# A minibinder against DNA protection during starvation protein 2

The starting design is a 67-residue minibinder that lays four strands and their loops across a mostly helical patch of DNA protection during starvation protein 2, from Fusobacteriaceae.

Target sequence: MKKKQEELIYQMNKFLANLHIFKTIVHNYHWNLKGEHFFTIHPMLDGVMSETDEHIDEVAERILMIGGRPFASLKVYLEHSMLQEIESKPYTGIEAVKGILENFKLLLDEMNVALKMAGDLEDQETADLFTGIGAAYQKHIWMYTAWLTK

Starting binder sequence: MKELTKKEYREIIERYRKDVEGANVDKVVDAHLYVSEYATQIFFFDEEDDIVFIIEIHGGKVRVFKQ

Backbone model:
């Protein structure tokens, strides 16, 4: 039990790191967006940032509730994240949507690792949290894919 | 998840000996293997069941996180 609990806490912290890097990526697209679709995509990215902030808070607080200590420094987030930061430069709406879609897929993969670990511990409250995050990401992936389909 | 035998986790430590240089490998008494479509993670534990270090393998890259 202690070993599996430590593993879950680590994976939740890794997901927290991923979320912080994702937020930085979304800020970059939001600030540097140009061209066609600006009025649609620019405000959509506000929603993605707000949702990510909510998930950050929920994950960090759940780590505390189950006896862990959340990662809380930019250095540690960067070290553990699976997401790749992008250059600060102008981006089209198509580029932003494609980049965010690929990051939602990575986040979904990372979320599922934590979900499986929580399930193995019969930690239903942690599993429920990640199930909710996963459902949100699956909806985003469907919608972004539909928008990009020619 | 797979609970690794002593032979299995010692073979992994030797395979990645340069990557785990400076980790407290002598403290390790147990290891758990997680394989996903995305990455392989191996958690190494001491006698207190605390994580000593983690090996992560993703896309041919190996990262080691010391605790």
């Amino acid at each position: 039990m202690k070993k599996k609990q430590e593993e879950l806490i680590y994976q939740m912290n890794k997901f927290l790191a991923n979320l912080h890097i994702f937020k930085t990526i979304v800020h970059n697209y939001h600030w540097n967006l140009k061209g066609e679709h600006f009025f649609t995509i620019h405000p959509m990215l506000d929603g993605v940032m707000s949702e990510t902030d909510e998930h950050i808070d929920e994950v960090a607080e759940r780590i505390l509730m189950i006896g862990g200590r959340p990662f809380a420094s930019l250095k540690v987030y960067l070290e553990h994240s699976m997401l790749q930061e992008i250059e600060s430069k102008p981006y089209t709406g198509i580029e932003a949507v494609k980049g965010i879609l690929e990051n939602f897929k990575l986040l979904l993969d990372e979320m599922n690792v934590a979900l499986k670990m929580a399930g193995d511990l019969e930690d239903q409250e942690t599993a429920d949290l990640f199930t909710g995050i996963g459902a949100a990401y699956q909806k985003h992936i469907w919608m972004y894919t539909a928008w990009l389909t020619k | 998840m797979k609970e690794l035998t002593k032979k299995e986790y010692r073979e992994i430590i030797e395979r990645y000996r340069k990557d785990v240089e400076g980790a407290n490998v002598d403290k390790v008494v147990d290891a758990h293997l997680y394989v996903s479509e995305y990455a392989t993670q191996i958690f190494f534990f001491d006698e207190e069941d605390d994580i000593v270090f983690i090996i992560e393998i993703h896309g041919g890259k190996v990262r080691v996180f010391k605790q």

The binder's first two strands cover target Lys3, Glu7, Tyr10 and Met117, with an acidic loop beside target Lys2 and Lys3. Strands 3 and 4 meet target Lys14 and the stretch from Glu79 to Met82, while binder Tyr38 reaches toward target Leu106 and Asp109.

Each effect comes from comparing predicted interfaces, so structures and outcomes alike are computed, not measured.

## The strands around target Lys14 and Met82

With p.Glu56Asp, the binder is likely better than the starting design. The shorter acid on strand 3 keeps the salt bridge to target Lys14 but leaves Met82. Binder Ser36 and the backbones of Glu37 and Tyr38 gain hydrogen bonds to target Asp109, suggesting that this loop settles more favorably. The swap is carried forward.

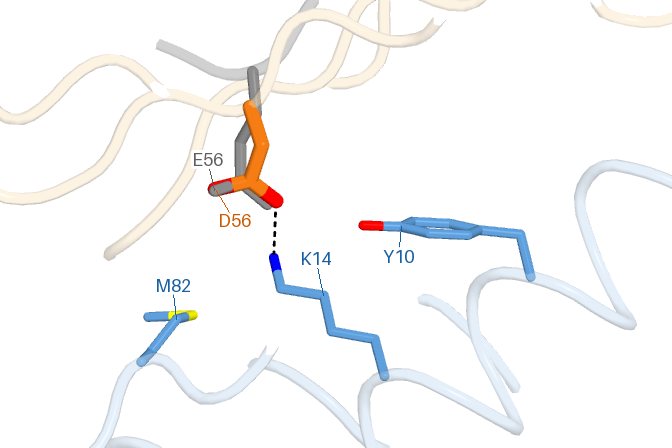
The p.Glu56Asp swap near target Tyr10, Lys14 and Met82, with the old side chain gray, the new one orange and target residues blue. Only one of the repeated predictions is pictured each time, with dashes for its possible hydrogen bonds; the text counts only contacts that most of the models share.

Judged against the best design so far, p.Asp56Glu+p.Arg63Lys confers diminished predicted binding. Binder Arg63 on strand 4 hydrogen-bonds to the backbone of target Glu79, His80 and Ser81, whereas lysine, with fewer donors, only grazes Glu79. The restored Glu56 still pairs with target Lys14, but two loop bonds to Asp109 disappear. Either swap could be responsible.

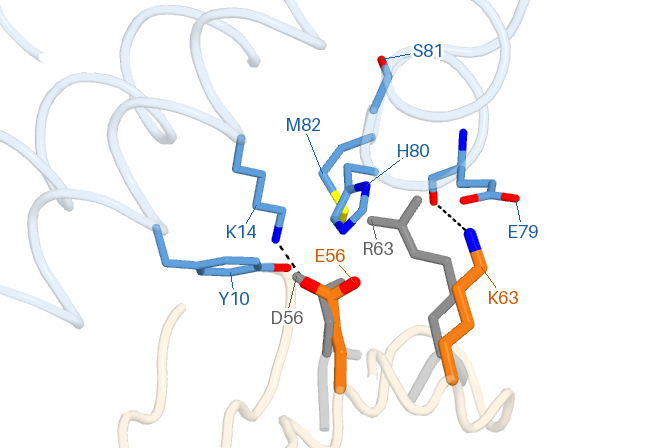
The p.Asp56Glu+p.Arg63Lys swaps near target Lys14 and Glu79 to Met82.

The pair p.Gln41Arg+p.His58Phe is predicted to make a stronger binder. On strand 2, arginine keeps glutamine's hydrogen bond to target Gln11, lies against Tyr10 and Lys14, and forms a salt bridge with Glu110, though it shares Lys14's charge. On strand 3, phenylalanine extends histidine's contact with target Met82 to Leu106, a suitably hydrophobic neighbor. Both may contribute, and both join Asp56 in the best design so far.

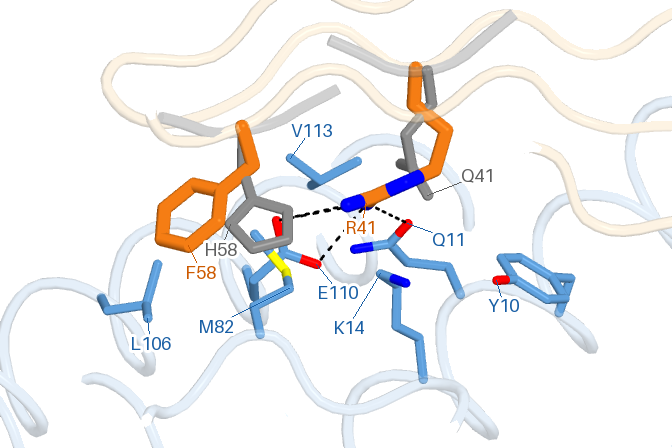
The p.Gln41Arg+p.His58Phe swaps near target Tyr10, Gln11, Lys14, Met82, Leu106 and Glu110.

## The first two strands

There is reason to expect that p.Tyr34Glu+p.Phe45Leu weakens binding. Binder Tyr34 on strand 1 hydrogen-bonds to target Glu7 and rests on it and Met117; glutamate instead touches target Val113 and pairs with Lys116. On strand 2, leucine gives up most of phenylalanine's contact with target Lys3 and Glu7. Losing two rings around Glu7 plausibly outweighs the new salt bridge.

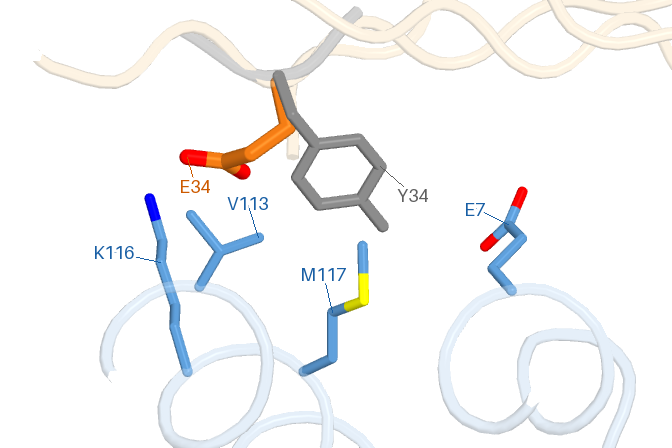
The p.Tyr34Glu swap near target Glu7, Val113, Lys116 and Met117.

The variant p.Arg41Glu is likely a poorer binder than the best design so far. Glutamate pairs with target Lys14, but loses arginine's contacts with Tyr10 and Gln11 and now faces Glu110 with a like charge. Arginine's reach and its partnership with target Glu110 seem to matter more than complementing Lys14.

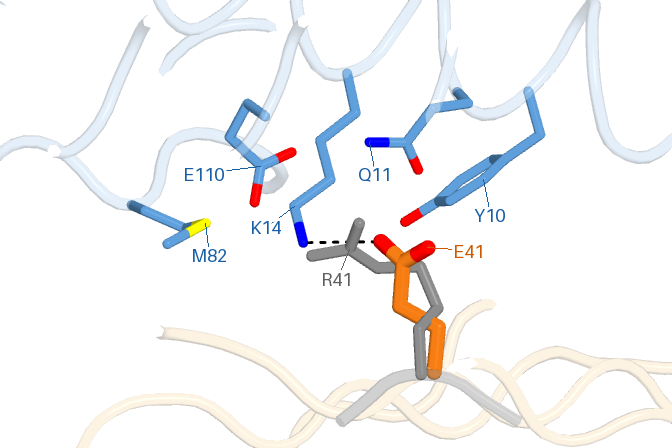
The p.Arg41Glu swap near target Tyr10, Gln11, Lys14 and Glu110.

## The loop at target Asp109 and the flanking strands

Against the same design, p.Tyr38Thr+p.Arg63Ile gives reduced predicted binding. Binder Tyr38 lies across target Lys105, Leu106 and Asp109; the short threonine moves to Met82 and Glu110, and the loop's hydrogen bonds to Asp109 vanish. Isoleucine touches target His80 but cannot replace arginine's bonds to the backbone nearby. Either loss could explain the result.

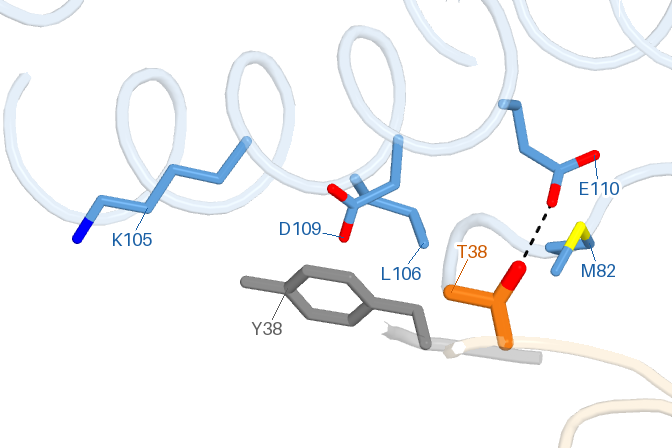
The p.Tyr38Thr swap near target Met82, Lys105, Leu106, Asp109 and Glu110.

On its own, p.Phe45Leu leaves the binder weaker in the prediction. Leucine again loses target Lys3 and hardly reaches Glu7, and binder Asp49 loses its salt bridge to target Lys3. A flat ring probably covers these long side chains better than a branched group does. This swap could account for part or all of the p.Tyr34Glu+p.Phe45Leu result.

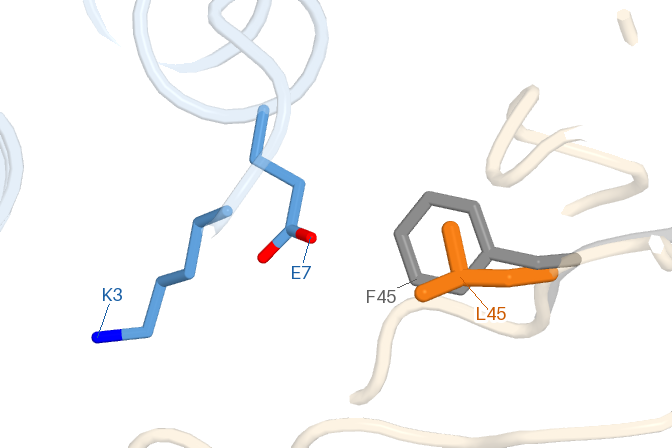
The p.Phe45Leu swap near target Lys3 and Glu7.

We can expect p.Tyr38Lys to make binding neither stronger nor weaker. Like tyrosine, lysine lies along target Lys105, Leu106 and Asp109, and the backbone hydrogen bond to Asp109 survives. A ring appears unnecessary here. This tie, like any other, is not carried forward.

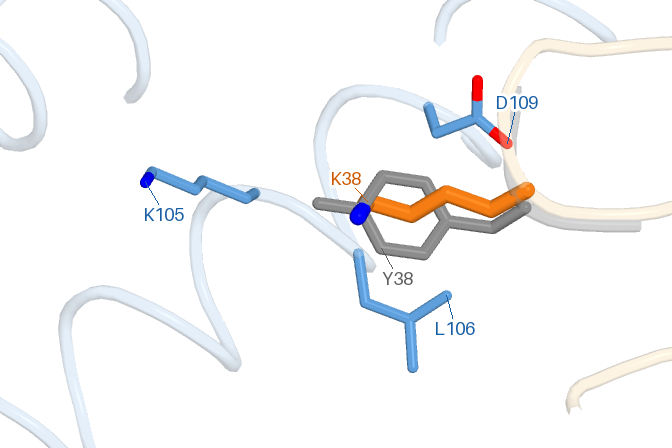
The p.Tyr38Lys swap near target Lys105, Leu106 and Asp109.

The variant p.Tyr38Glu is likely on par with the best design so far. Glutamate loses target Lys105 but retains the contacts with Leu106 and Asp109, including the backbone bond. Since opposite charges fare alike, the side chain's carbon stem may count for more than its tip.

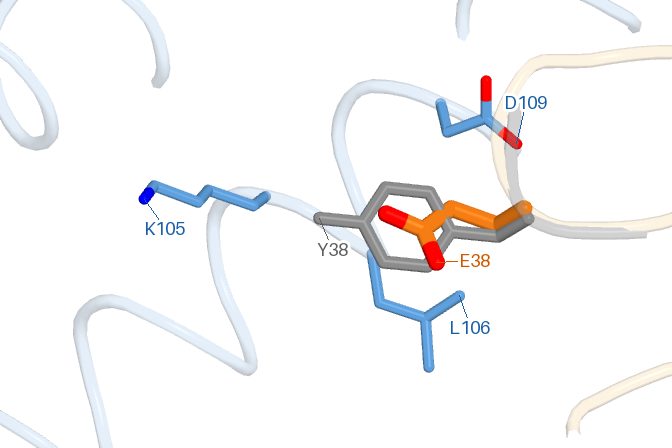
The p.Tyr38Glu swap near target Lys105, Leu106 and Asp109.

Compared with the best design so far, p.Phe45His brings no real change in predicted binding. Histidine covers target Lys3 and Glu7 as phenylalanine does and adds a hydrogen bond to Glu7, with no evident net gain. This supports the idea that ring shape matters here.

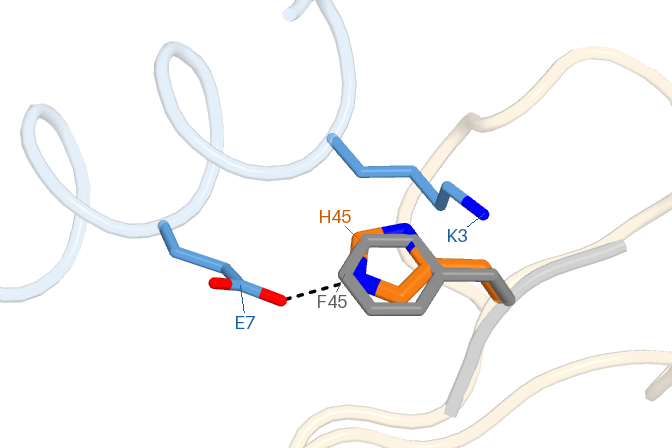
The p.Phe45His swap near target Lys3 and Glu7.

The pair p.Tyr34Trp+p.Glu37Phe is expected to leave an equally good binder. Tryptophan reproduces tyrosine's hydrogen bond to target Glu7 and its packing against Glu7 and Met117. Phenylalanine removes a like charge beside target Asp109 while keeping the backbone bond, which needs no particular side chain. Binder Asp49 and Ile51 each lose a polar contact, possibly offsetting any benefit.

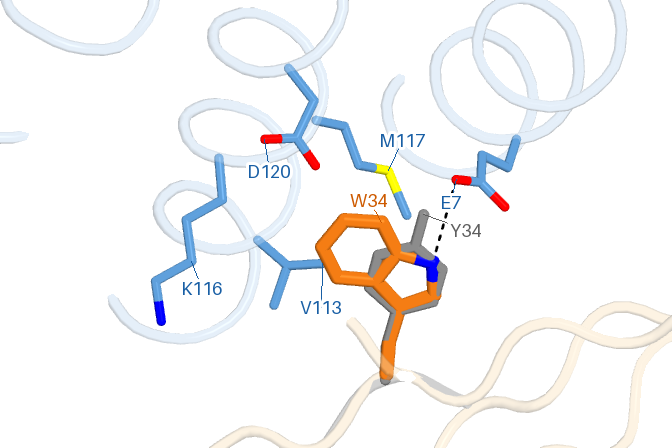
The p.Tyr34Trp swap near target Glu7 and Met117.

## The edges and center of the interface

The expectation is that p.Asp50Ser+p.Phe65Leu neither strengthens nor weakens binding. In the acidic loop, serine trades a salt bridge to target Lys2 for a hydrogen bond and removes a like charge near Glu6, changes that may cancel. On strand 4, leucine rests against target His80 just as phenylalanine does.

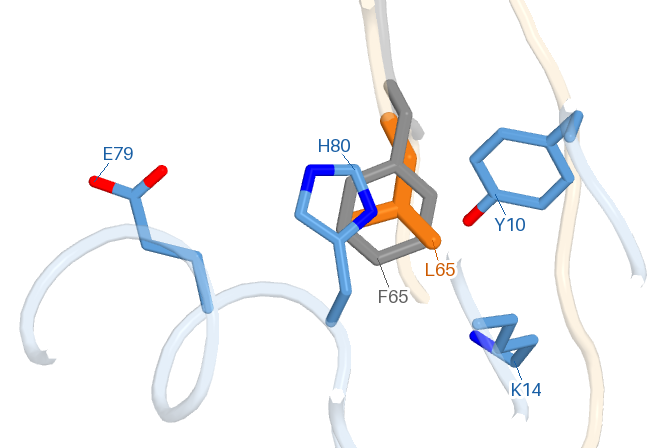
The p.Phe65Leu swap near target Glu79 and His80.

With p.Tyr38Asp, the binder is likely poorer than the best design so far. Aspartate loses tyrosine's packing and brings a negative charge close to target Asp109, and the loop's hydrogen bonds to that residue break. Because glutamate is tolerated, charge alone is an unlikely cause: aspartate is probably too short to pack and hold its charge clear.

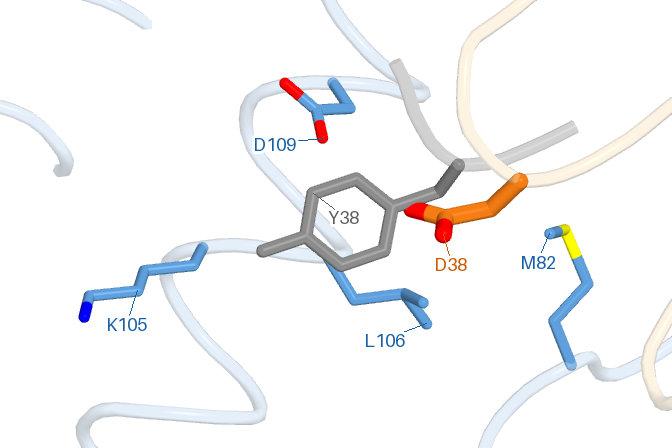
The p.Tyr38Asp swap near target Lys105, Leu106 and Asp109.

Judged against the best design so far, p.Phe45Leu+p.Arg63Tyr lowers predicted binding. Leucine once more withdraws from target Lys3, and tyrosine finds no lasting contact in place of arginine's bonds to target Glu79 and Ser81. The leucine swap is unfavorable alone, so tyrosine's share is unknown.

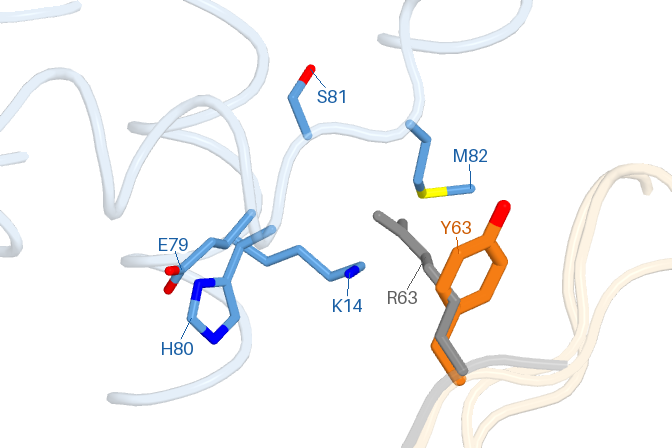
The p.Arg63Tyr swap near target Lys14 and Glu79 to Met82.

The pair p.Arg41Phe+p.Phe45Trp yields a weaker binder in the model. Phenylalanine settles against target Gln11, Val113 and Met117, giving up arginine's polar bonds, while binder Phe43 loses target Met117. Tryptophan keeps target Lys3 and Glu7, adds Glu6 and hydrogen-bonds to Glu7. Losing arginine is a plausible cause, but tryptophan's bulk may also contribute.

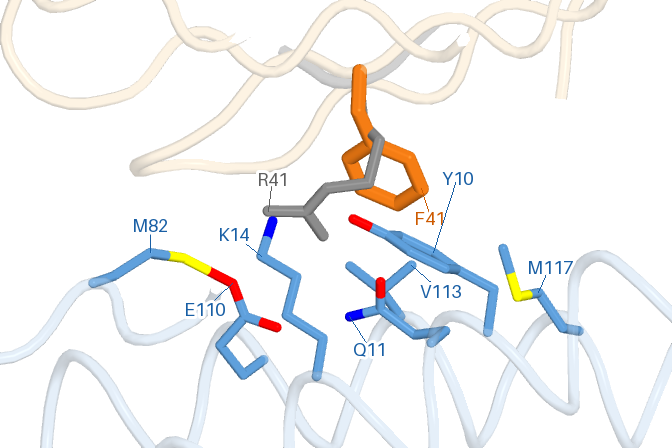
The p.Arg41Phe swap near target Tyr10, Gln11, Lys14, Glu110, Val113 and Met117.

There is reason to expect that p.Glu37Gln+p.Asp49Asn leaves binding about the same. Glutamine keeps the backbone bond to target Asp109 without the like charge. In the acidic loop, asparagine still touches target Lys3 but loses the salt bridge and the contact with Lys2. These effects may be small or may cancel.

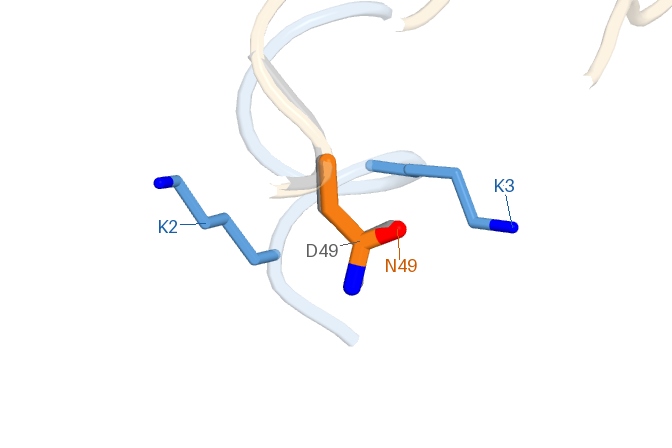
The p.Asp49Asn swap near target Lys2 and Lys3.

The variant p.Asp49Glu is likely level with the best design so far. The longer acid still lies against target Lys2 and Lys3 but no longer forms the salt bridge, suggesting that this ion pair contributes little.

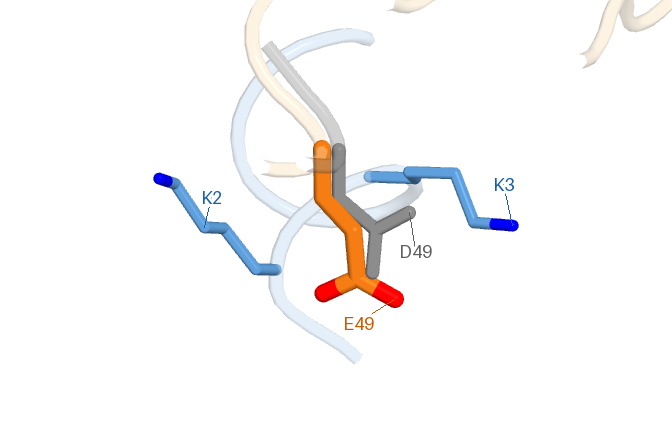
The p.Asp49Glu swap near target Lys2 and Lys3.

## What this target wants from a binder

The best design overall carries p.Gln41Arg+p.Glu56Asp+p.His58Phe. It is predicted to bind far better than the starting design, with a confidently modelled interface.

Final binder sequence: MKELTKKEYREIIERYRKDVEGANVDKVVDAHLYVSEYATRIFFFDEEDDIVFIIDIFGGKVRVFKQ

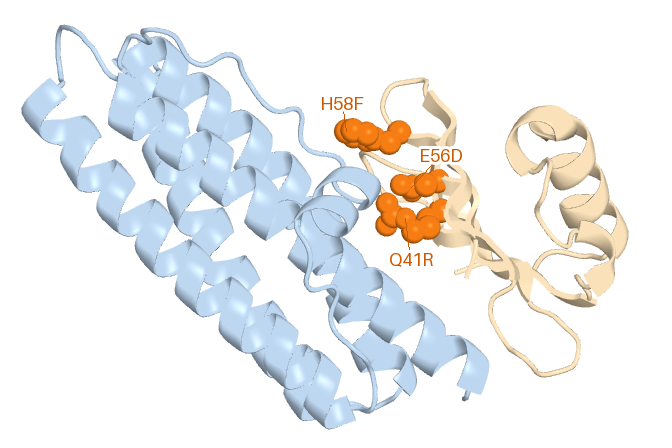
The whole final complex, with the target pale blue, the binder pale orange and side chains that differ from the start as orange spheres.

At the center, the predictions favor a short acid at binder position 56 facing target Lys14, and Arg41 reaching target Glu110 together with Phe58 on target Met82 and Leu106. Around target Glu7, they favor phenylalanine or histidine at binder position 45 and accept tyrosine or tryptophan at 34. Binder position 38 suits a side chain long enough to reach target Leu106 while the loop hydrogen-bonds to Asp109; tyrosine, lysine and glutamate all serve.

Binder Arg63 looks worth keeping for its bonds to the target backbone, although it is never swapped alone. Binder positions 37, 49, 50 and 65 appear more forgiving. The clearest things to avoid in the binder, according to the predictions, are glutamate at 41, leucine at 45 and aspartate at 38.